The target is the amidotransferase component of anthranilate synthase from Flavobacteriaceae.

Target sequence: MCLGQQAIGEVFGGSLVNLDDVYHGVATNVTITVDDEYIFNDLEKHIEVGRYHSWVVNPKLPESLEATSFDANGQVMSLRHKTYDVRGVQYHPESVLTPHGKKILENWVNN

Starting minibinder sequence: NKHNYLIFDIFAKGGIIFRRVSKKASDKELKRVARELGKELAKRAGLPYTERIFQAFLRVLRLDR

In silico complex, binder last:
């Protein structure tokens, strides 16, 4: 289970919400909603991601954070700090259920 | 699924902050991990390490136990 985005949410004044349904090795589509996040360089706006979690950040993010992708239900699937070089994803880039996950990690390392 | 471990992937300046933590870890171990992750995030983000940062990580570690 990937907790990085959740920890960023908590650190910067957000909150966490427990889901009615648990994601346990499920691939879902997410929509990238920004054009200037370098971890998504050279990706289509719609990507499949592997999910293994029962908690999400509350989509009412604190002012210092912004969402960079969402699932079909409006759950925040990635976010970043508006001024610090800090970002996180809710999904598992390392999972076989995340076909473009290697590209995301490469984009991170190369910038 | 394969989640005998809690995994932290925080993507910050200078690369990924990564830690694997057993779901069976003692509360003392969770506090140690929260301190380590909190200090690393503060360092990478250019923030002072604070009690608030520590408590944020500890809270997240405790939610899925």
């Amino acid at each position: 289970m990937c907790l990085g985005q959740q920890a960023i949410g908590e650190v910067f004044g957000g909150s966490l919400v427990n889901l009615d349904d648990v994601y346990h090795g499920v691939a879902t589509n997410v929509t990238i909603t920004v054009d200037d996040e370098y971890i998504f360089n050279d990706l289509e706006k719609h990507i499949e991601v592997g999910r293994y979690h029962s908690w999400v950040v509350n989509p009412k993010l604190p002012e210092s954070l912004e969402a960079t992708s969402f699932d079909a239900n409006g759950q925040v699937m990635s976010l970043r700090h508006k001024t610090y070089d800090v970002r996180g994803v809710q999904y598992h880039p390392e999972s076989v259920l995340t076909p473009h996950g290697k590209k995301i990690l490469e984009n991170w390392v190369n910038n | 699924n394969k989640h005998n471990y809690l995994i932290f992937d925080i993507f910050a300046k200078g690369g990924i902050i990564f830690r694997r933590v057993s779901k069976k870890a003692s509360d003392k171990e969770l506090k140690r991990v929260a301190r380590e992750l909190g200090k690393e995030l503060a360092k990478r983000a250019g923030l002072p390490y604070t009690e608030r940062i520590f408590q944020a990580f500890l809270r997240v570690l405790r939610l899925d136990r």

Every structure here is a computed model, and every binding outcome is predicted from those models rather than measured.

## Design 1: I10->Y

Swapped into the starting sequence, I10->Y is predicted to impair binding. I10, on the binder's first strand, rests against target G4 and I8. The tyrosine variant cannot be placed reliably, so crowding by the larger ring is only a guess. The start remains the parent sequence.

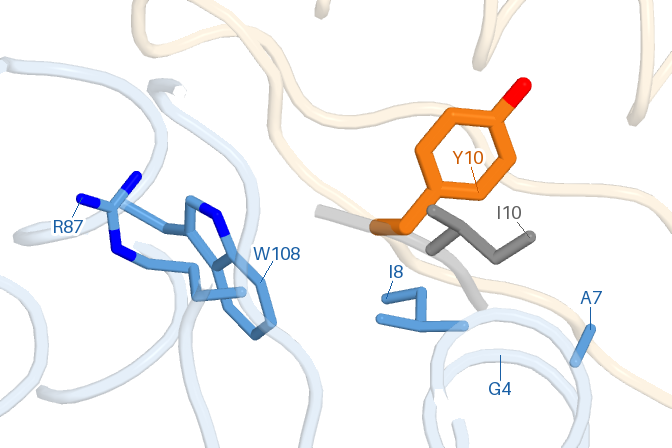
I10->Y near target G4, I8 and R87, with the old side chain gray, the new one orange and target residues blue. Each close-up shows one of several predicted models, with close polar atoms joined by dashes; the text counts only contacts that most of the models share.

## Design 2: L47->W

The L47->W variant's predicted affinity sinks below that of the parent sequence. L47 sits in a binder loop against target F12 and Y84. Tryptophan may be too bulky there, though the model gives no dependable arrangement to check. L47 stays.

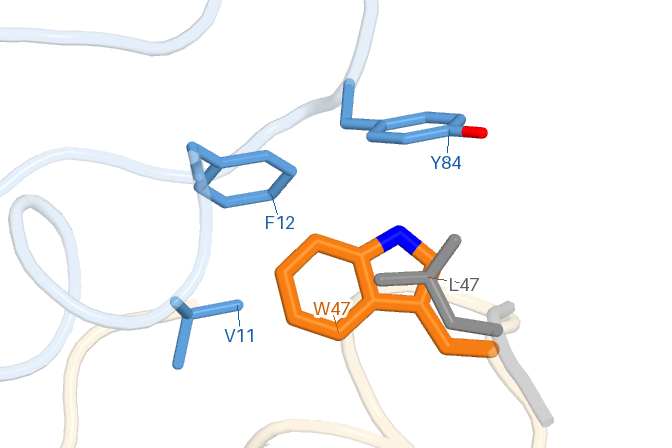
L47->W beside target V11, F12 and Y84.

## Design 3: K2->H and I7->D

The variant with K2->H and I7->D shows improved binding in the model. Loop residue K2 has no stable partner, whereas H2 lies against target Y52. On the first strand, D7 keeps the backbone hydrogen bond to target M1, adds one to L3 and touches H92, despite the nearby negative charge of target E94. Either swap could be responsible, and both enter the parent sequence.

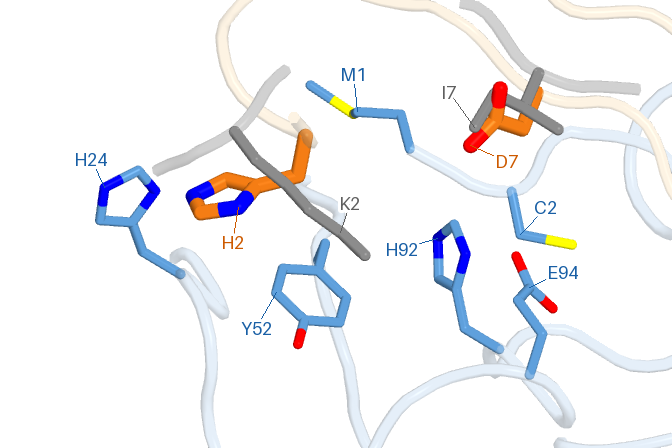
K2->H and I7->D with target M1, Y52, H92 and E94.

## Design 4: F11->H

Should the binder carry F11->H, its affinity is expected to fall sharply. F11, on the first strand, nestles among target I39, R87, V89, I104 and W108 and pairs its backbone with R87. The variant has no trustworthy placement, but a polar ring plausibly suits this greasy pocket poorly. F11 stays.

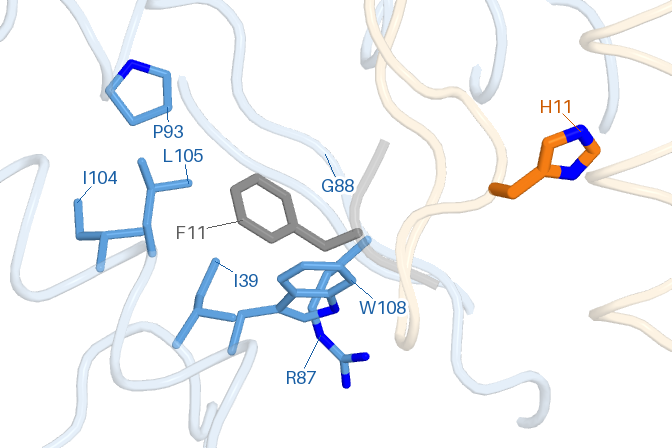
F11->H laid onto the parent's pose, among target I39, R87, I104 and W108.

## Design 5: D64->N

As I read the prediction, D64->N is a gain for binding. D64, on the binder's second helix, touches target M1. N64 lies against target L3 and W55 and hydrogen-bonds to Q6, while binder L63 gains a backbone hydrogen bond to W55. A neutral amide probably settles beside these nonpolar groups more easily than a carboxylate. N64 is carried forward.

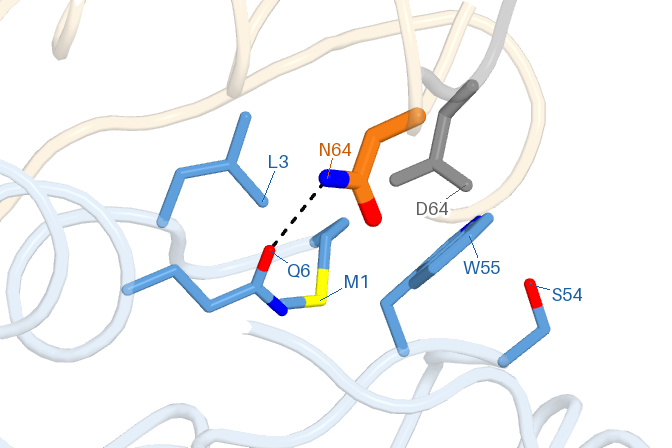
D64->N with target M1, L3, Q6 and W55.

## Design 6: A12->G and R59->E

Carrying A12->G and R59->E, the binder is predicted to bind like the parent sequence. Strand residue A12 only grazes the target, while G12 makes a backbone hydrogen bond to target W108. On the second helix, E59 replaces a salt bridge to target E10 with a meeting of like charges. The effects could cancel, or both could be small. Neither swap is kept.

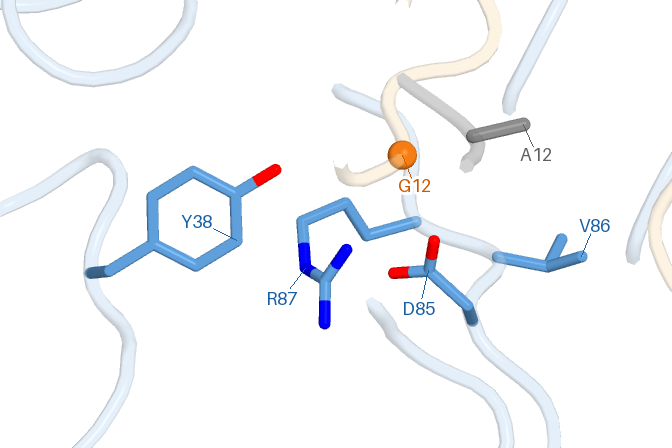
A12->G near target Y38, D85 and V86.

## Design 7: A12->G

Swapped into the parent sequence alone, A12->G does not alter predicted binding. The bond to target W108 appears again, but binder K13 loses its backbone pairing with target D85. With glycine neutral by itself, the previous design suggests that the R59 salt bridge contributes little. A12 stays.

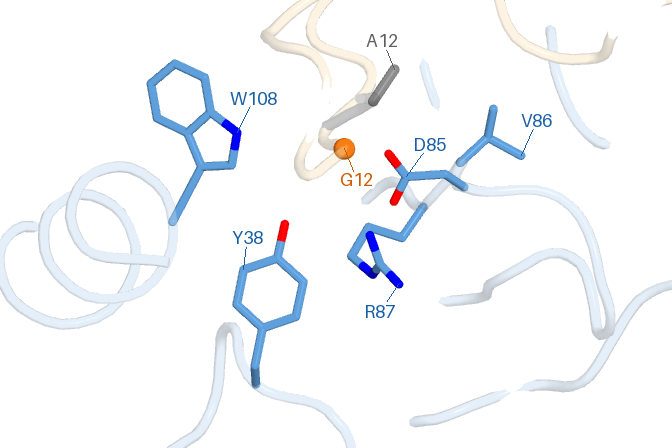
A12->G with target Y38, D85 and W108.

## Design 8: D7->F

The D7->F variant's computed affinity stays about level with the parent sequence. Phenylalanine removes the negative charge near target E94 and leans on M1 and H92. Both residues make backbone hydrogen bonds to target M1 and L3, which may matter more here than the side chain. D7 is retained.

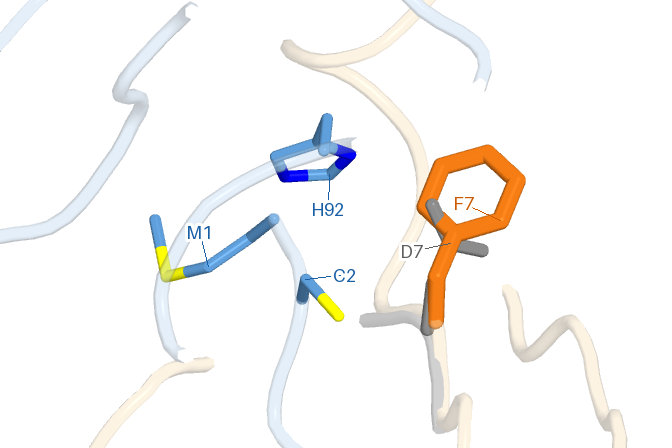
D7->F beside target M1, C2 and H92.

## Design 9: H2->W and F57->I

The variant with H2->W and F57->I shows reduced binding in the model. W2 touches target H24 and Y52 but loses histidine's backbone bond to M1. On the second helix, F57 covers target A7 and V11, which the shorter isoleucine hardly reaches. Either loss could explain the result, and both swaps are dropped.

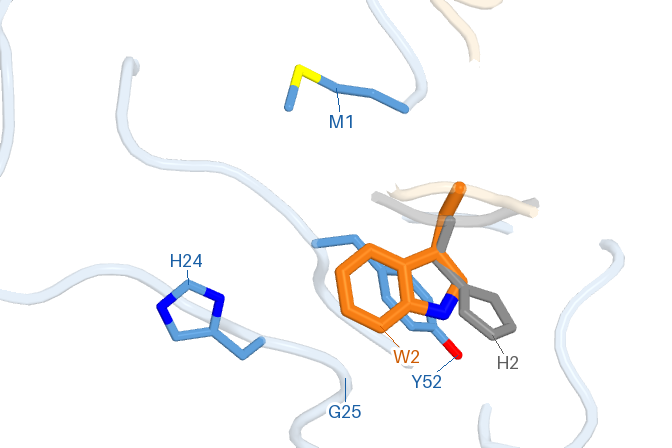
H2->W near target M1, H24 and Y52.

## Design 10: I10->M

Should the binder carry I10->M, its affinity is expected to fall. Methionine keeps the contact with target G4 but loses I8. Since tyrosine also fares worse, this spot on the target helix seems to prefer isoleucine's compact, branched shape, which also suits a strand. I10 stays.

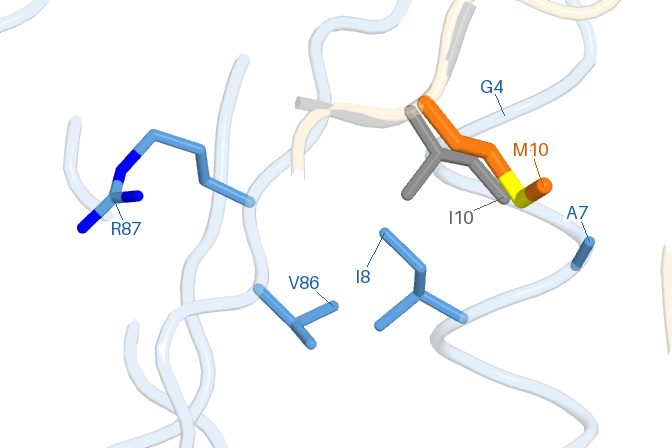
I10->M with target G4, A7 and I8.

## Design 11: F8->W

As I read the prediction, F8->W is a large loss for binding. Strand residue F8 contacts target L3 and A7, whereas tryptophan keeps only L3. The backbone bonds from binder H2 to target M1 and from binder D7 to target L3 also disappear, suggesting that the larger ring pushes the strand out of position. F8 stays.

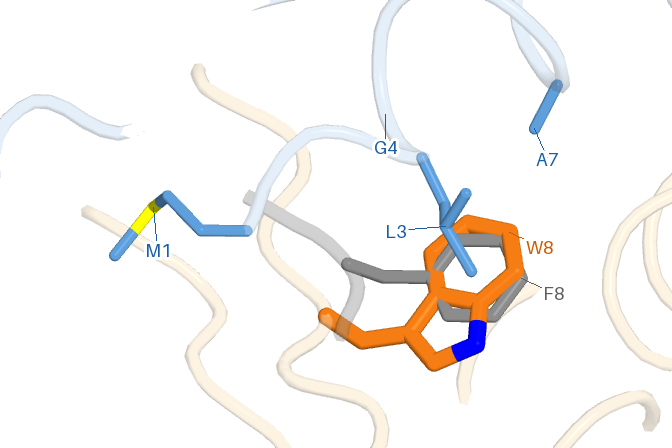
F8->W beside target M1, L3 and A7.

## Design 12: D9->L

Carrying D9->L, the binder is predicted to bind far better than the parent sequence. D9, on the first strand, touches target C2 and holds a negative charge near E94. Leucine instead fits against target P93 and L105, and binder A12 and G15 gain backbone hydrogen bonds to target W108. Replacing repulsion with hydrophobic contact is the likely benefit. L9 joins the parent sequence.

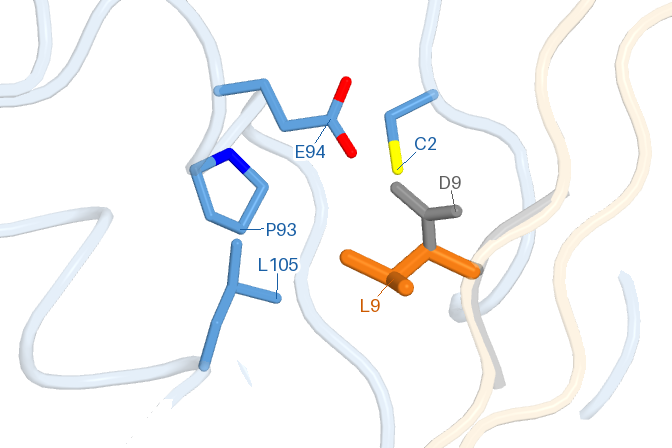
D9->L among target C2, P93, E94 and L105.

## Design 13: H2->I and L9->S

Swapped into the parent sequence, H2->I and L9->S severely impair predicted binding. I2 still meets target Y52 but loses H92 and the backbone bond to M1. Small, polar S9 gives up target P93 and L105. The previous design points toward the loss of leucine, although this pair cannot separate the causes. Neither swap is kept.

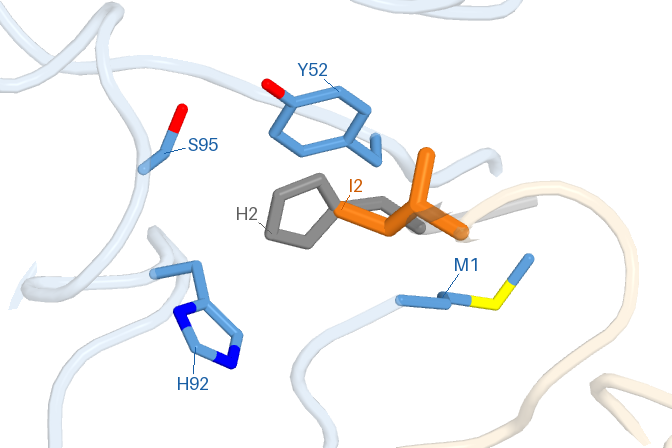
H2->I near target M1, Y52 and H92.

## Design 14: L63->F

The L63->F variant's modelled affinity stays roughly level with the parent sequence. At this second-helix position, both residues lie against target L16 and W55 and make a backbone hydrogen bond to W55. The site appears to have room for a ring without rewarding it. L63 stays.

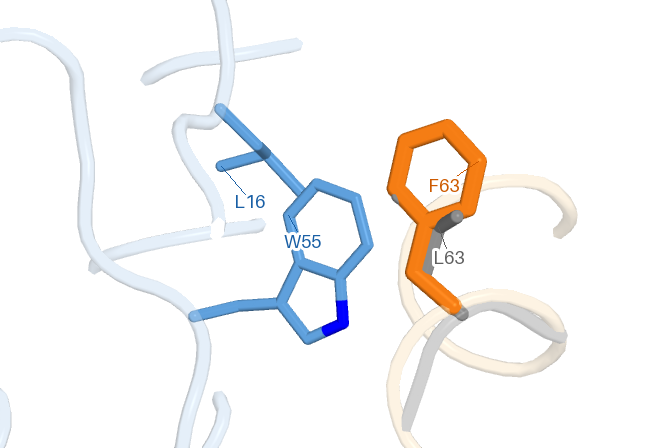
L63->F beside target L16 and W55.

## Design 15: F11->L and F18->R

The variant with F11->L and F18->R shows essentially unchanged binding in the model. L11 holds on to target I39, R87 and W108 but loses V89, I104 and L105. On the second strand, where F18 has no lasting contact, R18 forms a salt bridge with target E94. That bridge may offset a less well filled pocket, or leucine may simply suffice. Neither swap is carried forward.

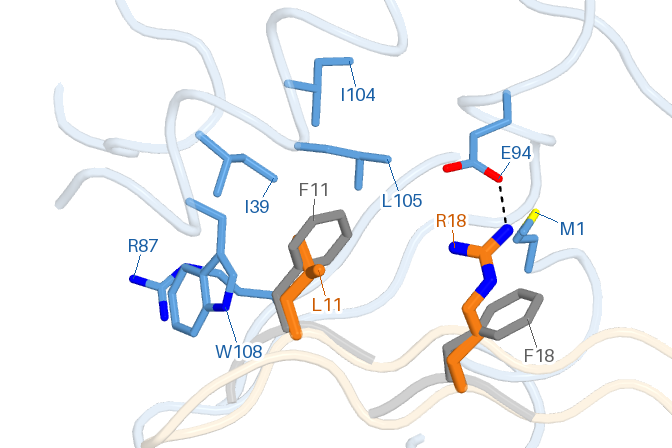
F11->L and F18->R with target I39, R87, E94 and W108.

## Design 16: L47->V

Should the binder carry L47->V, its affinity is expected to hold steady. Valine keeps target Y84 but no longer reaches F12. This loop position seems to tolerate a smaller side chain better than the bulk of tryptophan. L47 stays.

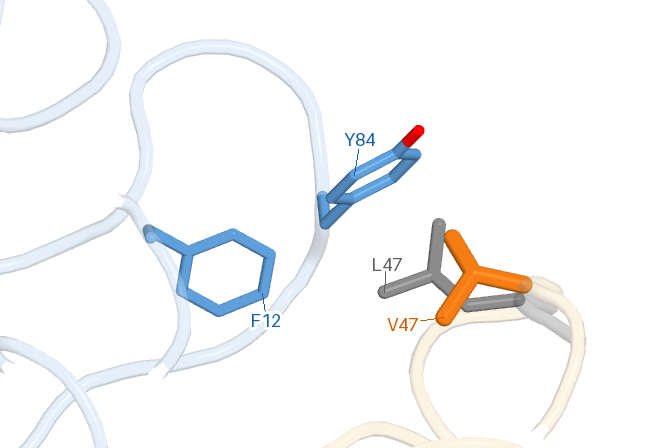
L47->V beside target F12 and Y84.

## Design 17: D7->K and A12->Y

As I read the prediction, D7->K with A12->Y is a loss for binding. K7 keeps its backbone bonds and adds a salt bridge to target E94. Y12 touches target D85 but gives up the bond to W108. Nearby, binder L9 loses target L105, F11 loses target I104, and K13 loses its backbone pairing with target D85. Tyrosine may be unsettling the strand, but neither swap is tested alone. Both are dropped.

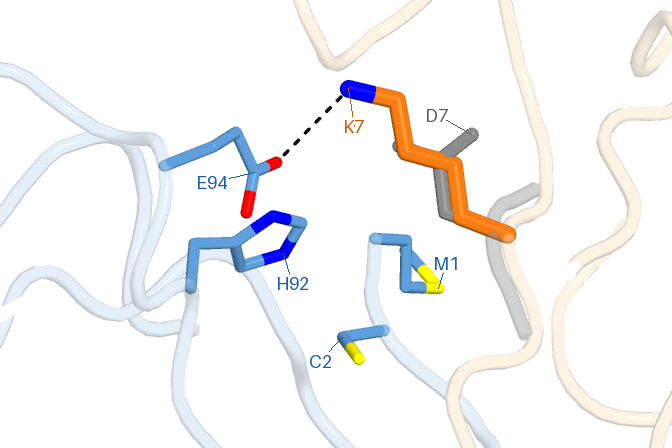
D7->K near target M1, H92 and E94.

## What the predictions favor

Design 12 ranks best overall. It carries K2->H, I7->D, D9->L and D64->N, and is predicted to bind far better than the start, with a confidently modelled interface.

Final sequence: NHHNYLDFLIFAKGGIIFRRVSKKASDKELKRVARELGKELAKRAGLPYTERIFQAFLRVLRLNR

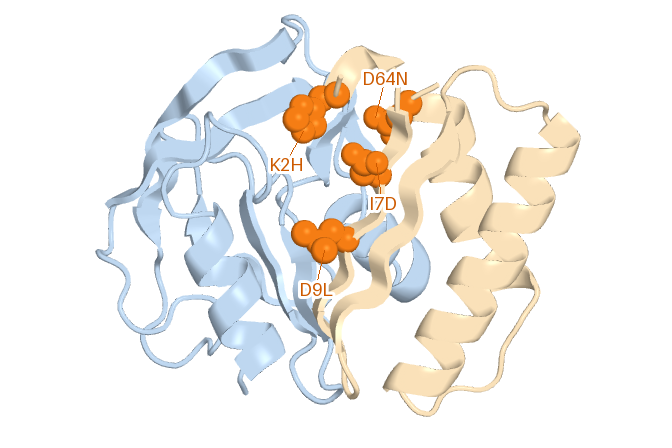
The whole final complex, with the target pale blue, the binder pale orange and side chains that differ from the start as orange spheres.

The predictions favor a binder whose first strand pairs its backbone with target M1, L3 and R87 and presents a run of well-fitted hydrophobic side chains. These are F8 against target L3 and A7, L9 against P93 and L105, I10 against G4 and I8, and F11 in the pocket around I39 and W108. Histidine at binder position 2 accompanies the best designs, though its contribution is never isolated.

On the second helix, the models prefer a neutral amide to an acid at position 64, near target Q6 and W55, and accept leucine or phenylalanine at 63. Binder position 7 takes aspartate or phenylalanine, 12 takes alanine or glycine, and 47 takes leucine or valine.

The swaps to avoid are extra bulk at binder positions 8 and 47, tyrosine or methionine at 10, and polar or acidic residues at 9 and 11. Salt bridges show no clear benefit in this series, so the predictions favor securing backbone pairing and hydrophobic fit first.